Designing a nanobody against an acyl carrier protein

A serine at the start of a helix marks this site, at the position where acyl carrier proteins typically attach their phosphopantetheine arm. The target is an acyl carrier protein from Ignavibacteriota, and the binder is a nanobody with three recognition loops, CDR1 to CDR3.

Target sequence: MSEQKYSDLIRNFIVDNFLFGDDSQLKNDTPLFEKGIIDSTGVLELVSFIEENYKITILDDELVQDNFSSISSIEKFLQNKLNNKNS

Starting nanobody: EVQLVESGGGLVQPGGSLRLSCAASGFTSRPLTFGWFRQAPGQEREFVALIRTSDGRTDYSDSAKGRFTISRDNAKNTVYLQMNSLKPEDTGVYFCAADFLLLTEVDESWFEYWGQGTQVTVSS

In silico complex, binder last:
Amino acid sequence: MSEQKYSDLIRNFIVDNFLFGDDSQLKNDTPLFEKGIIDSTGVLELVSFIEENYKITILDDELVQDNFSSISSIEKFLQNKLNNKNS
Amino acid sequence: EVQLVESGGGLVQPGGSLRLSCAASGFTSRPLTFGWFRQAPGQEREFVALIRTSDGRTDYSDSAKGRFTISRDNAKNTVYLQMNSLKPEDTGVYFCAADFLLLTEVDESWFEYWGQGTQVTVSS
Repeated sequence: MSEQKYSDLIRNFIVDNFLFGDDSQLKNDTPLFEKGIIDSTGVLELVSFIEENYKITILDDELVQDNFSSISSIEKFLQNKLNNKNS
Repeated sequence: EVQLVESGGGLVQPGGSLRLSCAASGFTSRPLTFGWFRQAPGQEREFVALIRTSDGRTDYSDSAKGRFTISRDNAKNTVYLQMNSLKPEDTGVYFCAADFLLLTEVDESWFEYWGQGTQVTVSS
């Protein structure tokens, strides 16, 4: 799967579930926690979405704020997870 | 319904000990970070201790180090704060807090769930 495909799915999930469809202020480096876009409950919802759509298991040790602080952080984390799964 | 219920507070003389308990229930996912905070009248709530369930790491405020111990009982989903060598400045309401993420900061704004608090009074 390409990096852009992951970005589109993650971005759309955040826009639809946390921004009520309004993506006008969302950039890949937007700080999701500091802007109040996502909270710990929202991360759990995003993790369920990721696990279902990419058929991976996100471990308890990986549920740290830094992995979910922005779209860019989520994409980097997901890319690393998928590279390990495919290796 | 998510609940955190603190108990074990009370009145104690300086140099005494108390053991606080925090019983967690109603969580749909197991919290990965538990913490204790305290608040004296007219002051901001301040960090006391935390424990992370995945790696067992604990952190303490400077005022708690060497005197307080945070621990948990996985079987009972309960977190404890053993407080020894208590001082009058330890007086306050002690709150249990929890979050489902492994928190790297001790800022109270990152904890999503809070108990109602238990009073600890250390008086000479």

All structures and outcomes here come from computation, not measurement. Numbering is sequential along each chain and follows no antibody scheme. Each step makes substitutions in the running best nanobody, and they carry forward only if the modelled interaction gets stronger.

Step 1. Problem: L101F replaces a CDR3 leucine with a larger, aromatic residue. The starting design has no reliable placement on the target, so Leu101 has no assignable contacts. What happens? Solution: The modelled interaction gets weaker. The variant cannot be placed reliably either, so no contacts explain the decline.

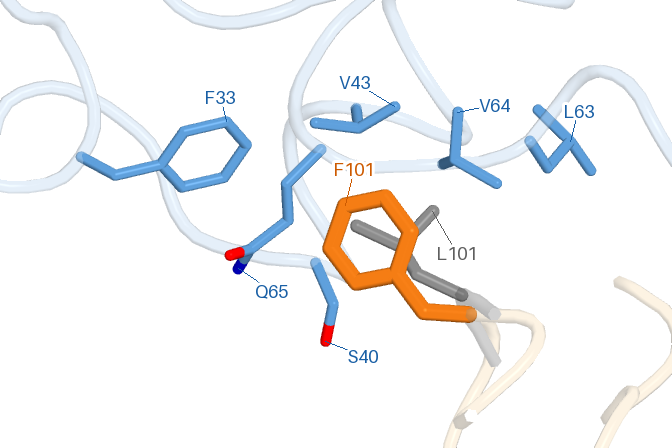
L101F near target Phe33, Val43 and Leu63, with the old side chain gray, the new one orange and target residues blue. Each close-up shows one of several predicted models, with close polar atoms joined by dashes; the text follows the consensus of the predictions, so the two can differ.

Step 2. Problem: E112Y trades an acidic CDR3 residue, its partners undefined, for tyrosine. How does the design respond? Solution: Its modelled interaction weakens. The pose remains uncertain, leaving the cause open.

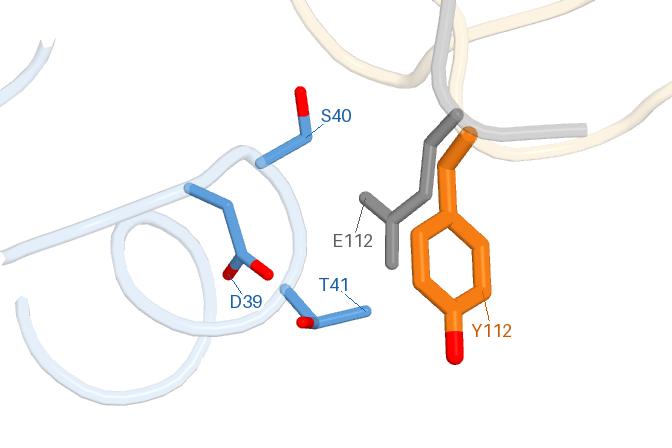
E112Y beside target Asp39, Ser40 and Thr41.

Step 3. Problem: E112T replaces the same glutamate with a small, neutral threonine. What follows? Solution: The modelled interaction is essentially unchanged, and the starting design remains the running best. There is still no dependable pose, but the charge seems dispensable in this background.

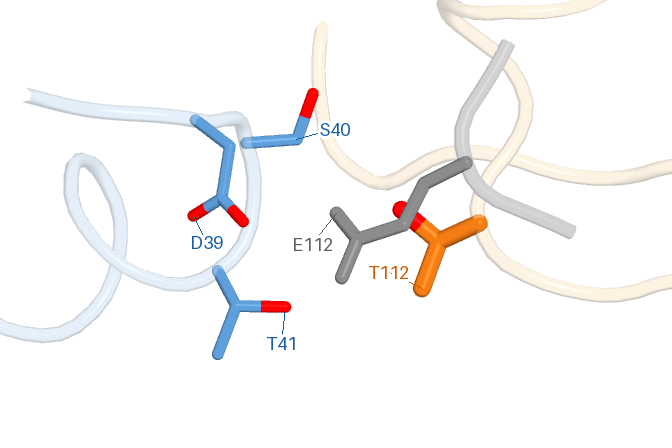
E112T with target Asp39, Ser40 and Thr41.

Step 4. Problem: S29N puts an amide in place of a CDR1 hydroxyl with no established contacts. What is the effect? Solution: The modelled interaction holds about steady, so serine stays. Exchanging these small polar residues does not settle the pose.

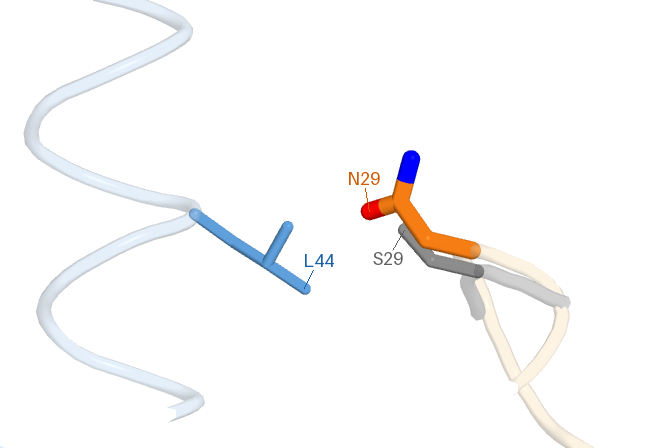
S29N near target Leu44.

Step 5. Problem: W110L shrinks a CDR3 tryptophan, also without known partners, to leucine. How does it fare? Solution: The modelled interaction gets stronger, making this the running best. The nanobody now takes a defined pose, with its Leu110 just grazing target Gln65. So light a contact hardly explains the gain; perhaps the bulky indole hindered the loop's approach.

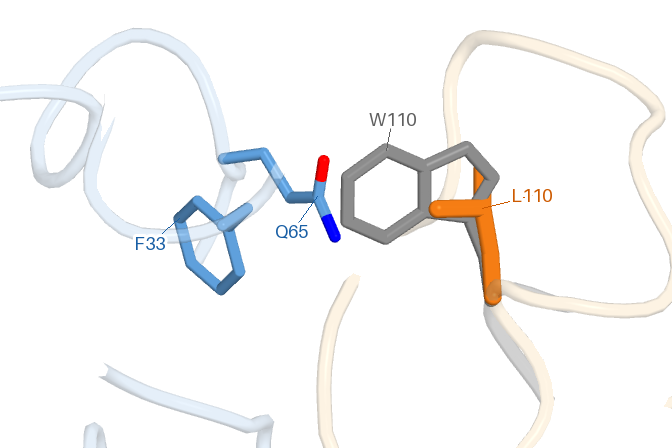
W110L beside target Phe33 and Gln65.

Step 6. Problem: L32K introduces a positive charge in CDR1, where Leu32 rests against target Asp60 and Leu63. What results? Solution: The modelled interaction becomes much weaker, and the pose turns uncertain. Although lysine could in principle pair with the aspartate, nonpolar contact with the target leucine probably matters more.

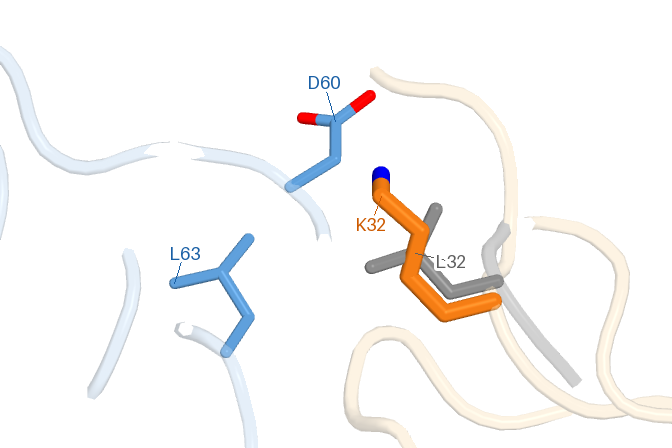
L32K with target Asp60 and Leu63.

Step 7. Problem: S29M/D99S/L101Y/L103Y alters CDR1 and CDR3. In the binder, Ser29 brushes target Leu44, Asp99 hydrogen-bonds to target Ser40, and Leu103 has no consistent partner. Leu101 nestles among target Phe33, Ser40, Val43, Leu63 and Gln65. What does the combination do? Solution: It greatly weakens the modelled interaction and leaves no trustworthy pose. Losing the aspartate's hydrogen bond or crowding the leucine's pocket with tyrosine could be responsible, but the effects cannot be separated.

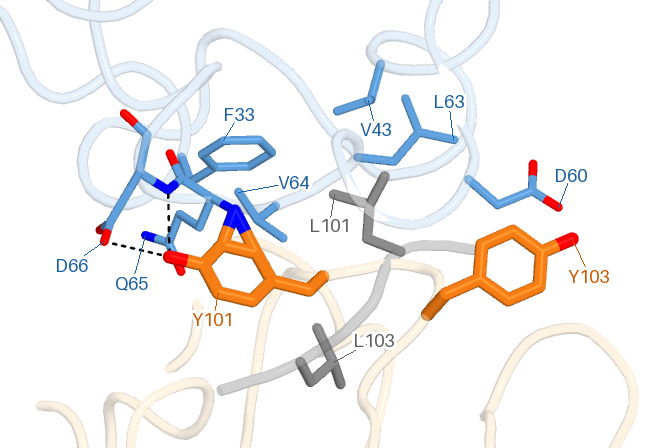
L101Y and L103Y among target Phe33, Val43, Leu63, Gln65 and Asp66.

Step 8. Problem: L101V/L102F/L103T/E112R reworks CDR3. Leu101 occupies that pocket, while Leu103 lacks a steady contact. Leu102 lies against target Asp61 and Val64 and shares a backbone hydrogen bond with target Leu63. Glu112 hydrogen-bonds to target Thr41, close to the like charge of target Asp39. How does this set perform? Solution: The modelled interaction is far weaker, with no settled pose. Valine may underfill the pocket, or the larger residues may fit poorly, but no single substitution can be blamed.

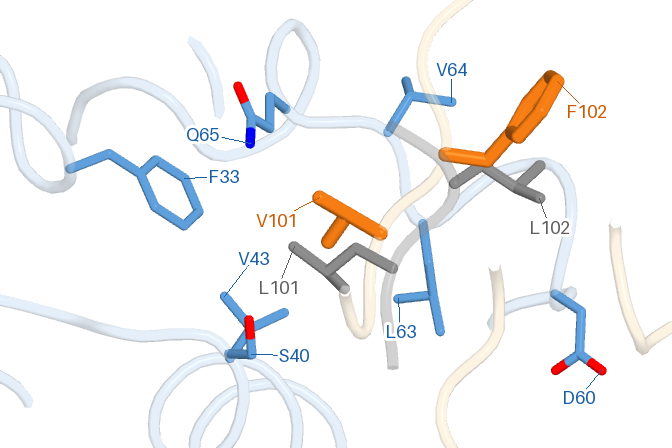
L101V and L102F near target Phe33, Val43, Leu63 and Val64.

Step 9. Problem: L101D changes only the leucine surrounded by target Phe33, Ser40, Val43, Leu63 and Gln65. What does aspartate do there? Solution: The modelled interaction weakens sharply, and the nanobody loses its defined placement. A carboxylate would give up water to enter this largely nonpolar pocket, likely with little compensation.

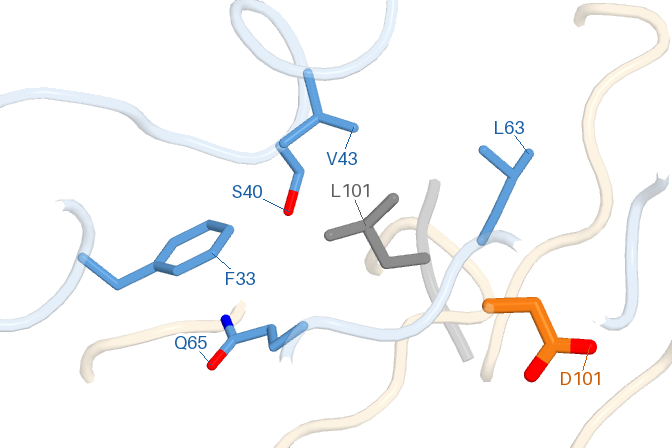
L101D laid onto the earlier design's pose, among target Phe33, Val43 and Leu63.

Step 10. Problem: L32W enlarges the hydrophobic residue touching target Asp60 and Leu63. Which way does the prediction move? Solution: The modelled interaction gets weaker, and no reliable pose emerges. Hydrophobicity alone seems insufficient here, since the indole may be too large for the space leucine fills.

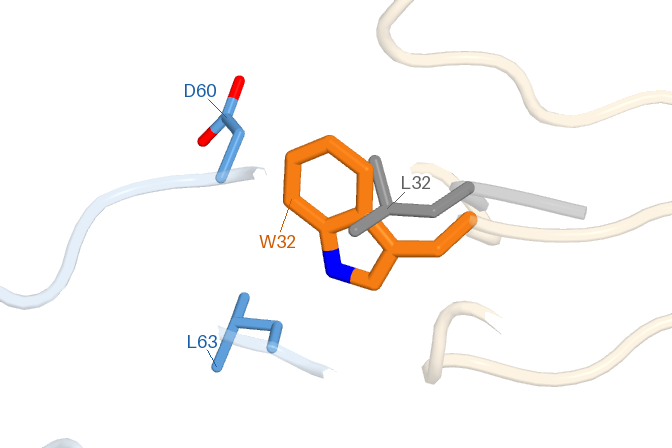
L32W beside target Asp60 and Leu63.

Step 11. Problem: E112H replaces the glutamate that sits near target Asp39 and hydrogen-bonds to both the side chain and backbone of target Thr41. What is the net effect? Solution: A weaker modelled interaction results, with an uncertain pose. Since tyrosine also hurt while threonine was tolerated, both in the starting design, a ring may fit this position poorly.

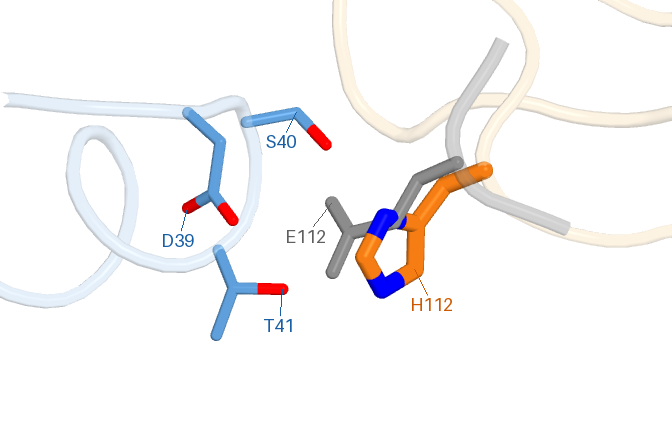
E112H near target Asp39, Ser40 and Thr41.

Step 12. Problem: F100L exchanges the CDR3 ring lying against target Ser40, Thr41 and Leu44 for a branched aliphatic chain. What happens? Solution: The modelled interaction strengthens, and Leu100 joins the running best. It touches the same target residues, so the contacts alone do not explain the gain. Leucine may simply sit more comfortably against this helix.

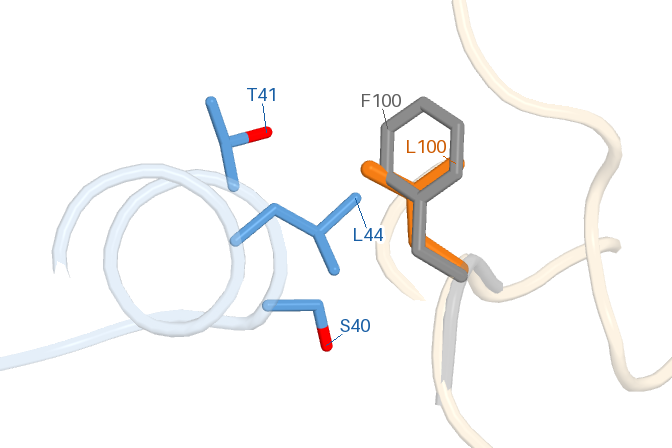
F100L against target Ser40, Thr41 and Leu44.

Step 13. Problem: L32N places a polar residue of roughly leucine's size next to target Asp60 and Leu63. How does it compare? Solution: The modelled interaction gets much weaker, and the pose is no longer dependable. Together with lysine and tryptophan, this suggests that binder position 32 needs both nonpolar character and moderate size.

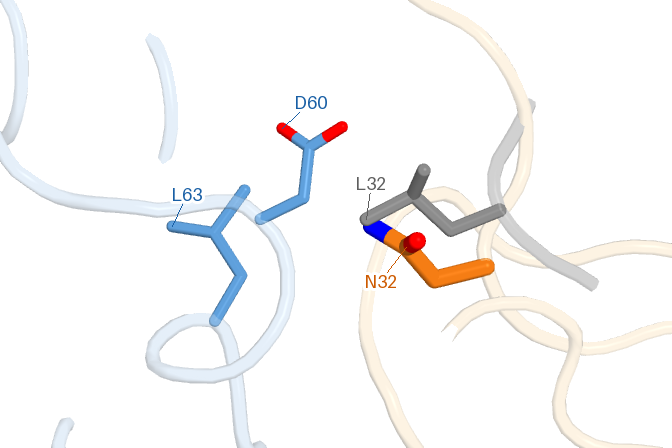
L32N with target Asp60 and Leu63.

Step 14. Problem: L102E puts an acid where Leu102 contacts target Asp61 and Val64 and pairs its backbone with target Leu63. What follows? Solution: The modelled interaction weakens. Glu102 keeps the Val64 contact and the backbone bond, and adds another backbone bond to target Gln65. Binder Leu101 and Leu103 also gain contact with Gln65, and binder Thr104 hydrogen-bonds to target Asp66. However, the Asp61 contact disappears, and repulsion from this acidic stretch plausibly outweighs the additions.

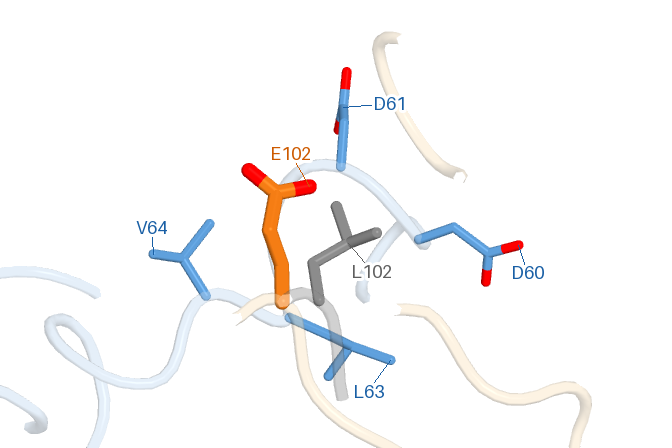
L102E near target Asp60, Asp61, Leu63 and Val64.

Step 15. Problem: L102I moves the branch point of that same leucine, beside target Asp61 and Val64, closer to the backbone. What does the isomer do? Solution: It makes the modelled interaction stronger and enters the running best. Ile102 presses against target Asp61, Leu63 and Val64, with backbone hydrogen bonds to Leu63 and Gln65. Binder Leu101, Leu103 and Thr104 gain the same contacts as with glutamate. Isoleucine probably supports this extended, strand-like pairing without a charge penalty.

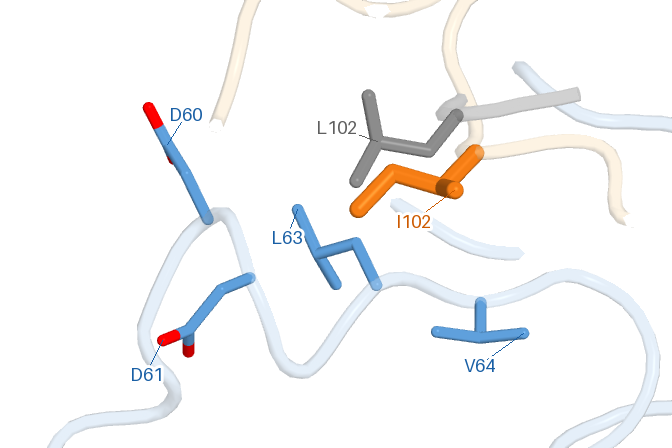
L102I beside target Asp61, Leu63 and Val64.

Step 16. Problem: L100S puts a small hydroxyl-bearing residue where leucine covers target Ser40, Thr41 and Leu44. How does the design respond? Solution: Its modelled interaction gets weaker. Binder Ser100 still reaches Ser40 and Leu44 but loses Thr41. With phenylalanine also inferior to leucine, a medium-sized nonpolar side chain appears to match this surface best.

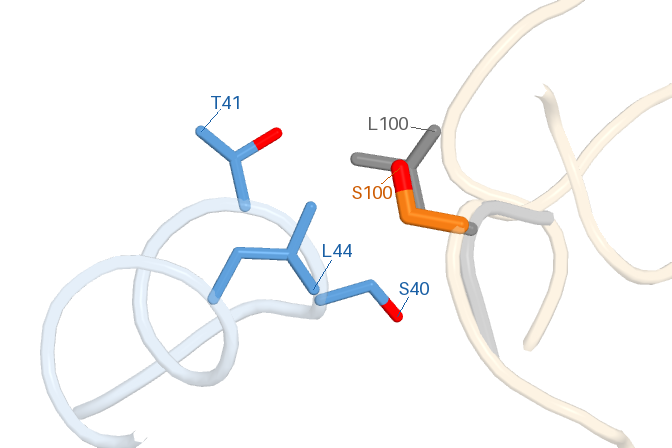
L100S with target Ser40, Thr41 and Leu44.

Step 17. Problem: S54V changes a CDR2 serine that only skims target Asp61. What is the result? Solution: A stronger modelled interaction makes this the running best. Val54 leans on target Asp60 and Asp61. Even acidic residues offer carbon atoms for packing, and valine likely covers them more fully.

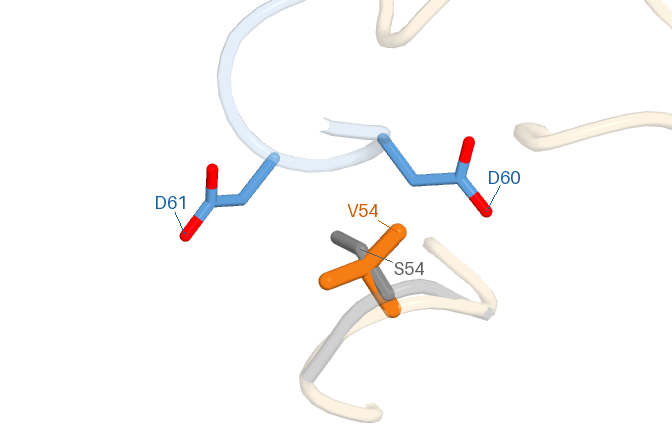
S54V beside target Asp60 and Asp61.

Step 18. Problem: R57S/L103H/E108A/E112L spans CDR2 and CDR3. Binder Arg57 and Glu108 have no lasting contacts, and Leu103 touches target Gln65. Glu112 lies against the like-charged target Asp39 and hydrogen-bonds to the backbone of target Ser40 and Thr41, as well as the latter's side chain. What do these substitutions do together? Solution: The modelled interaction gets stronger, and all four pass into the running best. His103 adds a hydrogen bond to its Gln65 contact, Leu112 rests on Asp39 without repulsion, and Ser57 and Ala108 have no steady partners. Binder Leu100 gains a backbone hydrogen bond to Ser40, and binder Leu110 reaches target Phe33. The glutamate's hydrogen bonds are lost, along with binder Tyr113's bond to Thr41 and binder Val54's contact with target Asp61. Reduced negative charge and the new contacts may outweigh these losses, but no substitution can be credited alone.

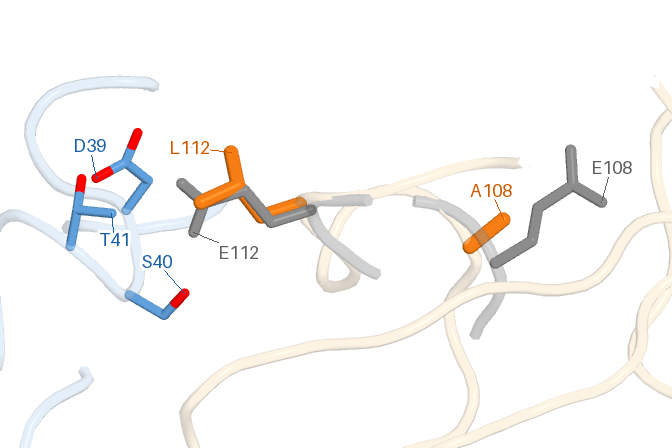
E112L and E108A, shown with target Asp39, Ser40 and Thr41.

Step 19. Problem: L101N places a neutral amide where leucine meets target Phe33, Ser40, Val43, Leu63 and Gln65. How does it fare? Solution: The modelled interaction becomes far weaker, with no reliable pose. Because asparagine and aspartate both do badly, the pocket seems to disfavor polarity even without a charge.

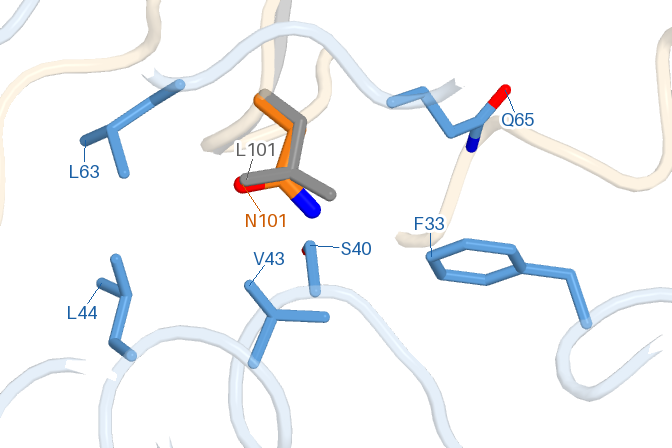
L101N laid onto the earlier design's pose, among target Phe33, Val43 and Leu63.

The best design overall comes from step 18 and carries S54V/R57S/F100L/L102I/L103H/E108A/W110L/E112L. Its interface is confidently predicted, and its modelled interaction is far stronger than that of the starting nanobody.

Final nanobody: EVQLVESGGGLVQPGGSLRLSCAASGFTSRPLTFGWFRQAPGQEREFVALIRTVDGSTDYSDSAKGRFTISRDNAKNTVYLQMNSLKPEDTGVYFCAADLLIHTEVDASLFLYWGQGTQVTVSS

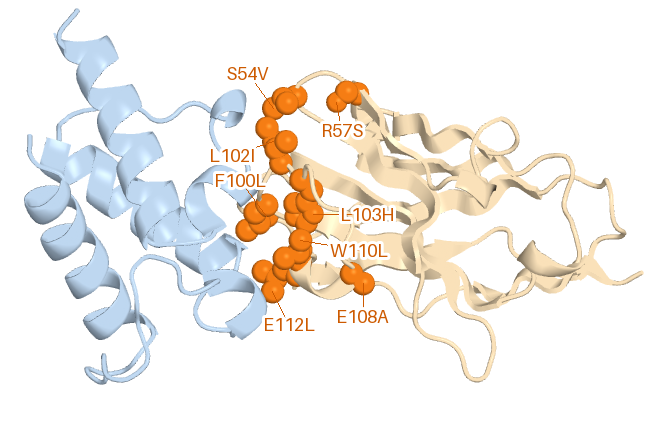
The whole final complex, with the target pale blue, the binder pale orange and side chains that differ from the start as orange spheres.

The predictions favor an interface carried by CDR3 and built on medium-sized aliphatic side chains. Binder Leu101 fills the pocket lined by target Phe33, Val43 and Leu63, while binder Leu100 covers target Ser40 and Leu44. Binder Ile102 pairs its backbone with target Leu63 and Gln65, and binder Leu110 meets target Phe33 and Gln65. From the other loops, leucine at position 32 and valine at 54 close around target Asp60.

Polar contacts border this core, though none was tested alone. Binder Arg30 forms a salt bridge with target Asp60, and binder Asp99, His103 and Thr104 hydrogen-bond to target Ser40, Gln65 and Asp66, respectively. On the binder, the predictions disfavor polar or charged residues at 32 and 101, serine at 100, an acid at 102, and the aromatic rings tried at 32, 100, 101, 110 and 112.